# Designing a nanobody against a surface-adhesin protein E-like target

The target is a surface-adhesin protein E-like domain-containing protein from Pseudomonadota.

Target sequence: MCKWTCVTVLLALLAGGQALAAEWSPLKIDEHTVREVDKASIARIGPTVMFTARHTFADLNEYKVKRHEAKYLQIQYRANCDSRILAQLATAAYDEKMVLISKLQIQSPQDAPITKGSIDELMLNFVCNGGK

Starting nanobody, numbered sequentially along the chain: QVQLQESGGGLVQAGGSLRLSCTYSGQTFFIYSMGWFRQAPGKERETVATIRLSDGSTQYADAVKGRFTISRDNAKDTVYLEMNSLKPEDTAVYYCASALLGSGASGFVNWGQGTQVTVSS

The two are predicted to dock like this:
């Protein structure tokens, strides 16, 4: 049993039978970026919600400080729906073929209050309302 | 990991000048913007100035406009805060911070240890 499924057990997310496909919901689209939340990633325990967001760049040169050409950022967040704060937990950058360029785990994530009218407010409202 | 190191704080008389430096290192690929923040005893931390690393565009708090200048040197992975016409009200611990791309107003997620600036009358 464990011998052939040990690799798949490391992916413990197979609880429920199969890997969840991402379900990207756009929250803001402008000429420079698309900002999305993966509805399938939304996981709530009490006031706390974990979710993954994606930031897609229209122009690869915009993010070219270190000569890396990221098309997508995937950002893992922790939100508190009662206190209305967000923390960024991790970020991964991908090229246009979805090949990982680099990733960063944030060692001491800092909660930040949201700014009214910001994309952070849009994300918080969306995930705290069950992905609607 | 991203590491930030501030320097240049100290004691100065009102009307004087200081230059703060912040060097960033580690996984700097993700850094979009750098900023200077300050916190006086018993007060909330506040934004002083920010700079976008790609094009050098800046933003300043109203209280420091015309007196403080943020700048960057991408070759040295360093940002500066030149502080002129200092006032006792500028007394605070000054922090350097980095923002990751894709973050909104809460995007400053890596913080330095802080450097004390004291302006005496």

All structures and binding effects described here are computed predictions, not laboratory measurements.

## 1. T28R and F29Q

What happens when the binder's CDR1 takes T28R and F29Q?

Prediction: The variant is predicted to bind worse. In the parent, T28 grazes target K66, while F29 rests against target H68, A93 and I101. The variant cannot be placed reliably on the target, so its contacts offer no explanation, and neither mutation can be singled out.

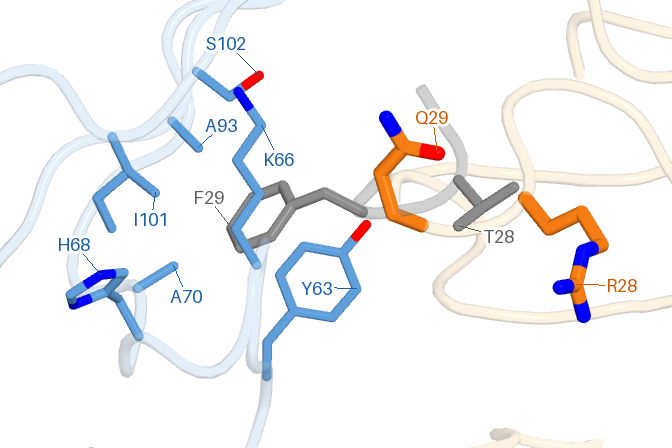
T28R and F29Q near target K66, H68, A93 and I101, with old side chains gray, new ones orange and target residues blue. Each close-up shows one of several predicted models, with close polar atoms joined by dashes; the description keeps to bonds found in a majority of the models.

## 2. R52S

Does R52S, in CDR2, make a difference?

Prediction: Predicted binding is essentially unchanged. Neither arginine nor serine holds a lasting contact with the target here, which may be why the charge can go at little cost. The parent keeps R52.

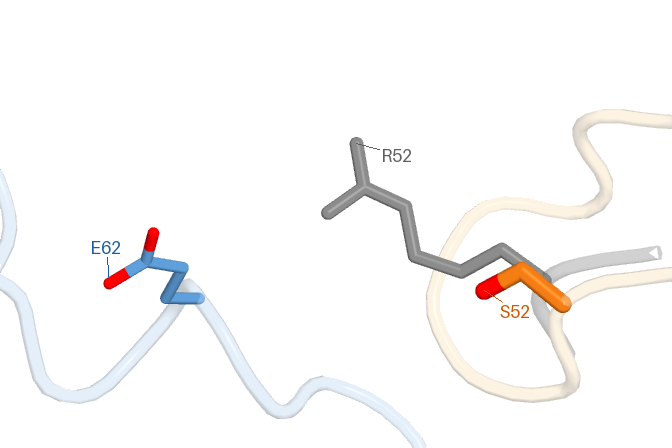
R52S beside target E62.

## 3. Q27H and S106P

What follows from Q27H in CDR1 with S106P in CDR3?

Prediction: The modelled interaction gets weaker. Binder Q27 hydrogen-bonds to the backbone of target K103 and leans on target L104, while binder S106 only brushes target A112 and D120. Proline restricts the backbone and removes its NH, but the variant's placement is too uncertain to show which mutation matters.

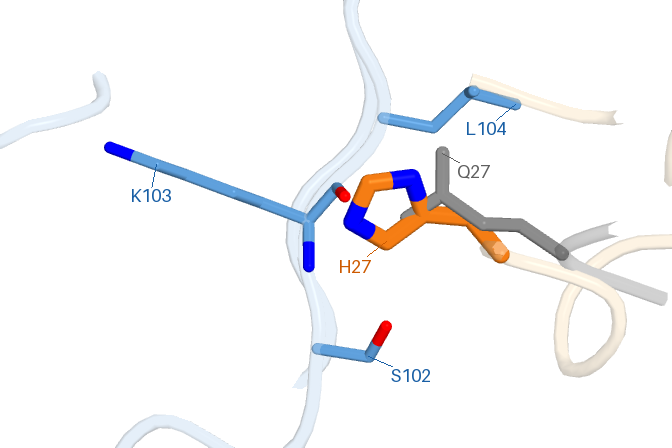
Q27H beside target S102, K103 and L104.

## 4. V109A

How does the binder respond to V109A in CDR3?

Prediction: The computed effect is about neutral. Valine has no consistent partner in this parent, and alanine only skims target Q110. There seems to be little to lose or gain, and V109 stays.

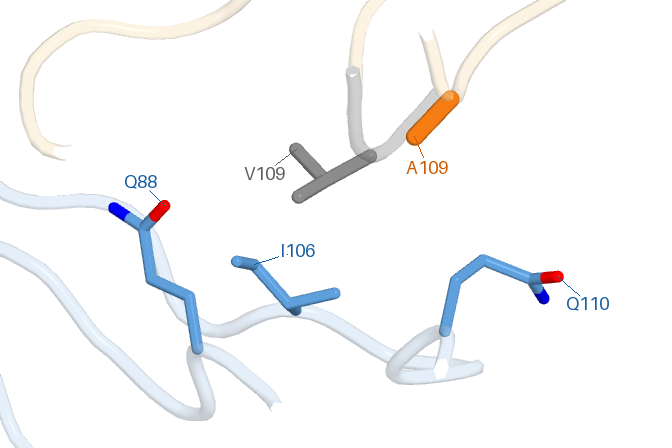
V109A near target Q88, I106 and Q110.

## 5. L53F and L101D

What do L53F in CDR2 and L101D in CDR3 do together?

Prediction: This variant is predicted to bind far better and becomes the parent. Binder L101 lay against target Y63 and L73; aspartate instead forms a salt bridge with target R35 and a hydrogen bond with target Q88. Binder L53 grazed target V65, and F53 finds no regular partner.

The nanobody also shifts. Its F30, Y32 and S54 now meet target Y63, F57 and E62, respectively, while its Q1 and Q27 lose their contacts. Pairing an acid with R35 is a plausible source of the gain, though the two mutations are not tested separately.

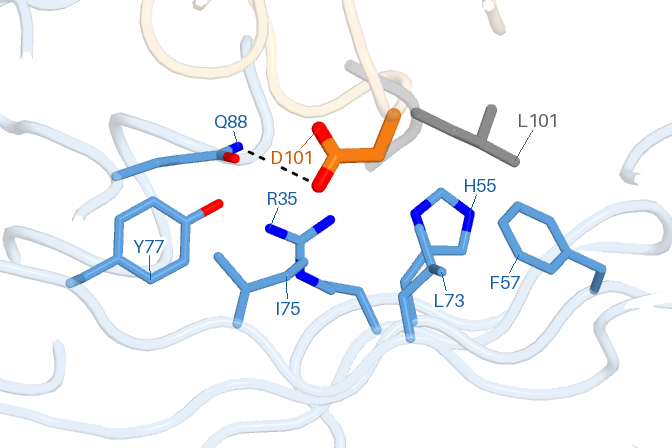
L101D among target R35, L73, I75, Y77 and Q88.

## 6. F29S

What comes of exchanging a CDR1 ring for a small polar side chain, with F29S?

Prediction: Predicted binding is improved, and S29 is carried forward. Phenylalanine sat against target V65 and S102, whereas serine lies against target K66. Elsewhere, binder S103 gains a hydrogen bond to target H55, although binder Y32 and W111 lose contacts. The smaller residue may let the loop settle more comfortably.

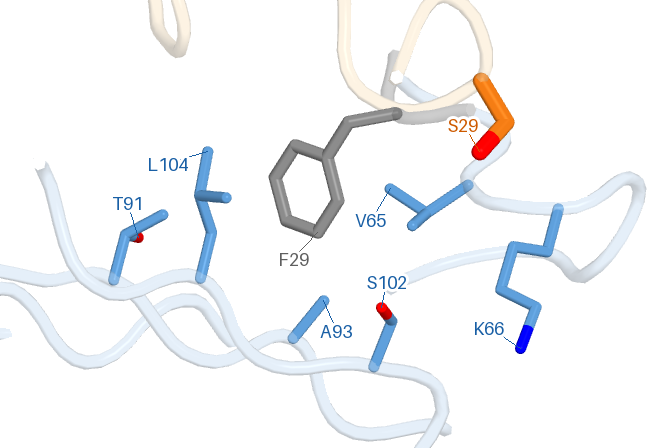
F29S near target V65, K66 and S102.

## 7. G102P and S106A

How does CDR3 take G102P together with S106A?

Prediction: The pair is computed to be favorable, giving a new parent. Binder G102 made a backbone hydrogen bond to target R35; proline instead rests against the rings of target H55 and F57 and may stiffen the loop. Binder A106 gives up serine's side-chain bond to target D120, but keeps the contact with target L86 and the backbone bonds to target Q88 and D120. Binder Y32 returns to target F57, and binder R52 reaches target E62. Either mutation could contribute.

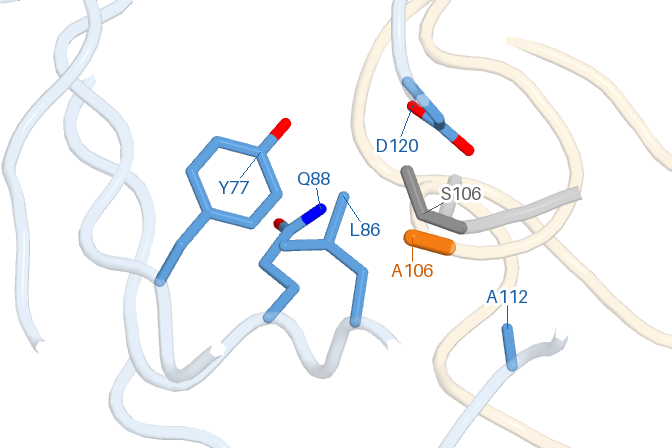
S106A beside target L86, Q88 and D120.

## 8. S103R

What does the long, positive side chain of S103R do in CDR3?

Prediction: It is expected to hurt, so S103 stays. Serine hydrogen-bonds to target R35 and Y77. Arginine bonds to target Y77 and Q88, touches I119 and forms a salt bridge with D120, but it also brings its positive charge close to target R35. Repulsion or crowding there may outweigh the added contacts.

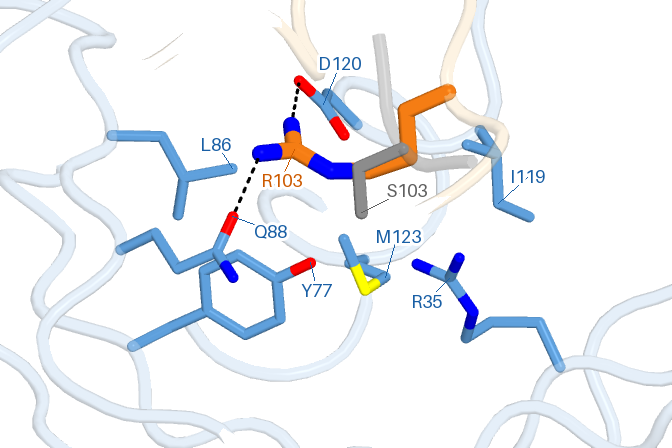
S103R among target R35, Y77, Q88, I119 and D120.

## 9. A105R

What about arginine further along CDR3, with A105R?

Prediction: The modelled interaction stays about as strong, and the parent keeps A105. Both residues hydrogen-bond to target D120 through their backbone, and arginine adds contact with target A112 and P113. The backbone appears to matter more here than the side chain.

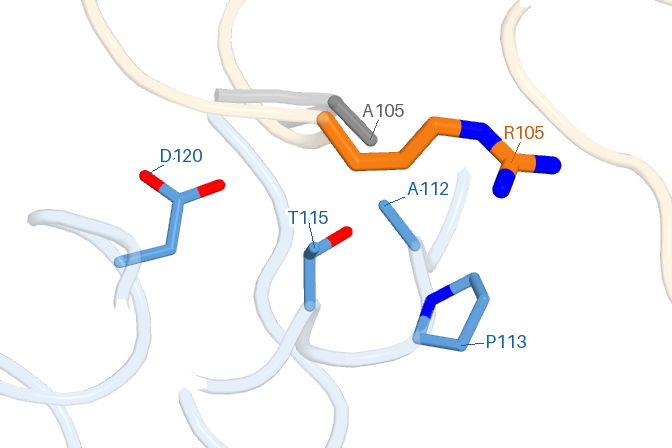
A105R near target A112, P113 and D120.

## 10. L100F and G104V

What is the effect of enlarging two CDR3 residues, with L100F and G104V?

Prediction: Predicted binding is sharply reduced, and both are discarded. Binder F100 keeps leucine's backbone bond to target Y63 and its contact with target L104, and also reaches target I106. Binder V104 touches target S118 but loses glycine's backbone bond to target D120. A branched residue may distort this part of the loop, although the phenylalanine could share the blame.

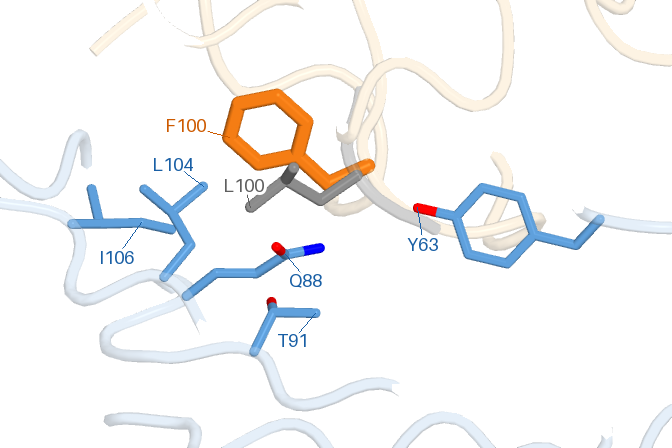
L100F near target Y63, L104 and I106.

## 11. S54Q

Does lengthening a polar CDR2 residue, with S54Q, change anything?

Prediction: The variant is predicted to bind much worse, so S54 remains. Serine lies against target E62 and hydrogen-bonds to its backbone. Glutamine still touches E62 but bonds to the backbone of target N61 instead. The contacts hardly account for so large a drop; perhaps only a short side chain lets CDR2 sit close to this target loop.

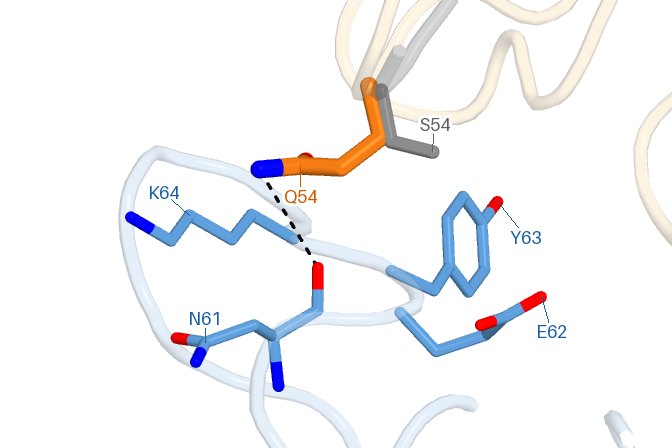
S54Q beside target N61 and E62.

## 12. D101G

What happens when D101G removes a side chain from CDR3?

Prediction: The mutation is computed to be unfavorable, and D101 is retained. Aspartate forms a salt bridge with target R35, hydrogen-bonds to Q88 and touches I75, whereas glycine merely brushes target L73. As a single mutation, this supports the inference that the acid helps anchor the loop, though glycine's flexibility may also count.

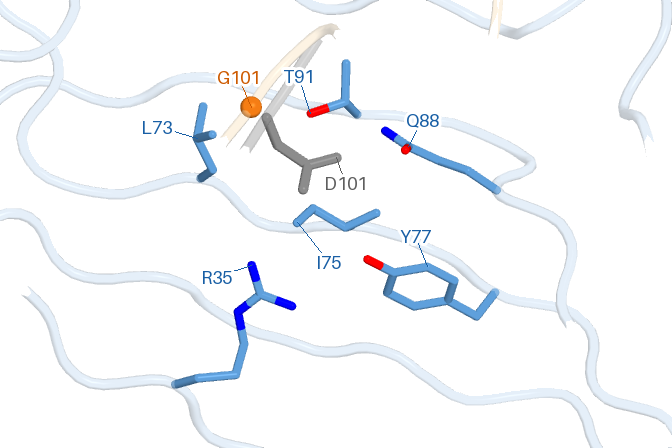
D101G near target R35, L73, I75 and Q88.

## 13. Y32I and D101H

How does the design fare with Y32I in CDR1 and D101H in CDR3?

Prediction: The modelled interaction gets far weaker, and the parent stands. Binder Y32 nestles against target F57, E62 and Y63 and hydrogen-bonds to E62, while binder D101 pairs with target R35. Isoleucine has no ring or hydroxyl, and histidine lacks the negative charge. Both losses could matter, but no dependable arrangement emerges for this complex.

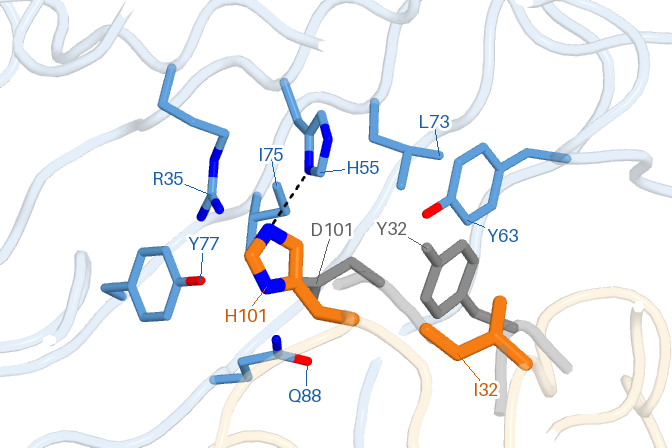
D101H and Y32I, with target R35, Y63, I75 and Q88.

## 14. L100I

Does moving a side-chain branch, with L100I in CDR3, matter?

Prediction: Predicted binding is nearly unchanged, and L100 is kept. The backbone bond to target Y63 survives, while the side chain trades target L104 for Q88. Binder S29 loses a backbone bond to target K66, as it also does in variants 8 to 12, so that loss alone seems a poor guide to the outcome.

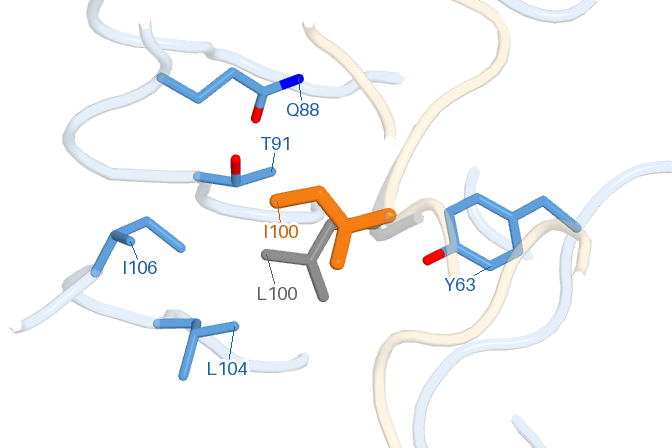
L100I near target Y63, Q88 and L104.

## 15. A105R and A106S

What results from combining A105R with A106S in CDR3?

Prediction: The combination is expected to hurt and is not adopted. Binder R105 now only skims target A112, P113, T115 and D120, without alanine's backbone bond to D120. Binder S106 keeps its backbone bonds and adds a side-chain bond to target D120, but loses contact with target L86. Since A105R alone is about neutral, the cost probably comes from the serine or from the pairing.

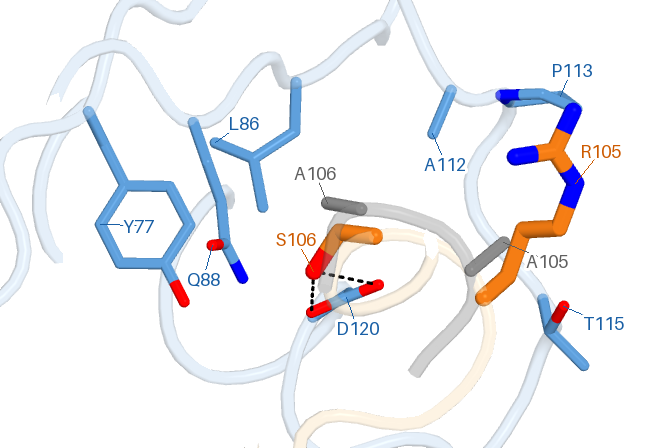
A105R and A106S near target L86, Q88, A112 and D120.

## 16. S54Y and P102H

What do two aromatic residues, S54Y in CDR2 and P102H in CDR3, bring?

Prediction: Together they are computed to be strongly unfavorable. Binder Y54 lies against target N61 and E62 but lacks serine's bond to the E62 backbone. Binder H102 leaves proline's partners, target H55 and F57, for target H32 and T33, and hydrogen-bonds to target R35. The result fits a preference for a short residue at binder position 54, but either mutation may be responsible.

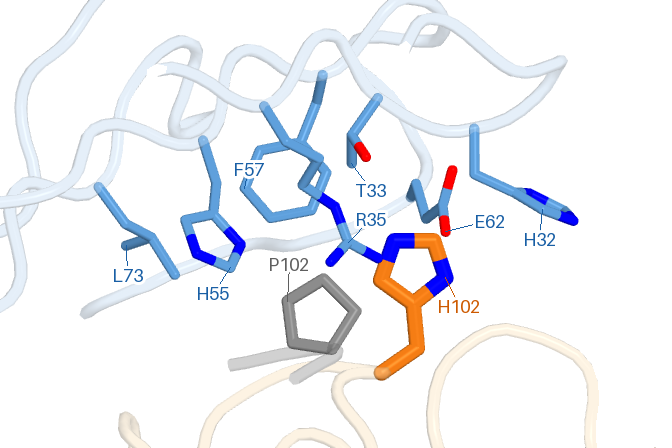
P102H among target H32, T33, R35, H55 and F57.

## What this target wants

The best design is variant 7, which carries F29S, L53F, L101D, G102P and S106A. It is predicted to bind far better than the starting nanobody, with moderate confidence in the modelled interface.

Final sequence: QVQLQESGGGLVQAGGSLRLSCTYSGQTSFIYSMGWFRQAPGKERETVATIRFSDGSTQYADAVKGRFTISRDNAKDTVYLEMNSLKPEDTAVYYCASALDPSGAAGFVNWGQGTQVTVSS

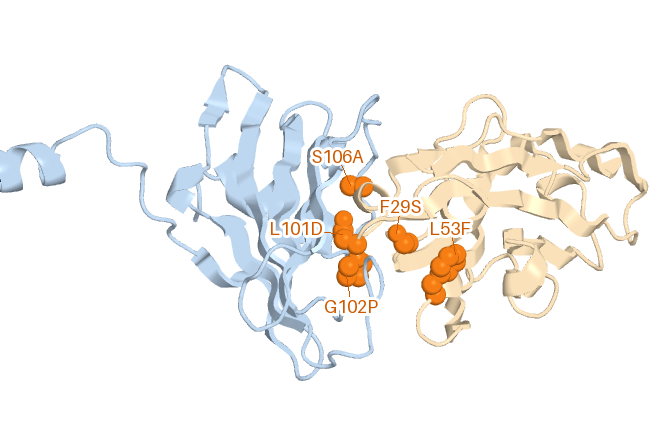
The final complex, with the target pale blue, the binder pale orange and side chains that differ from the start as orange spheres.

The predictions favor a compact CDR3 with an acid at binder position 101, facing target R35 and Q88, and a small polar residue at 103, bonding to target R35 and Y77. Binder G104, A105 and A106 offer their backbone to target D120. Binder P102 against target H55 and F57, and A106 against target L86, are favored as a pair. Leucine and isoleucine serve about equally at binder position 100.

In CDR1 and CDR2, the predictions favor serine over phenylalanine at 29, and serine at 54 for the backbone of target E62. The best model also uses two aromatic residues: binder F30 against target Y63, V65, A93 and residues 102 to 104, and binder Y32 against target F57, E62 and Y63. Neither is tested alone.

The predictions argue against removing the acid at binder position 101, placing arginine at 103 beside target R35, or lengthening residue 54. Added bulk at binder positions 100 and 104 together is also disfavored, as is replacing P102 alongside S54.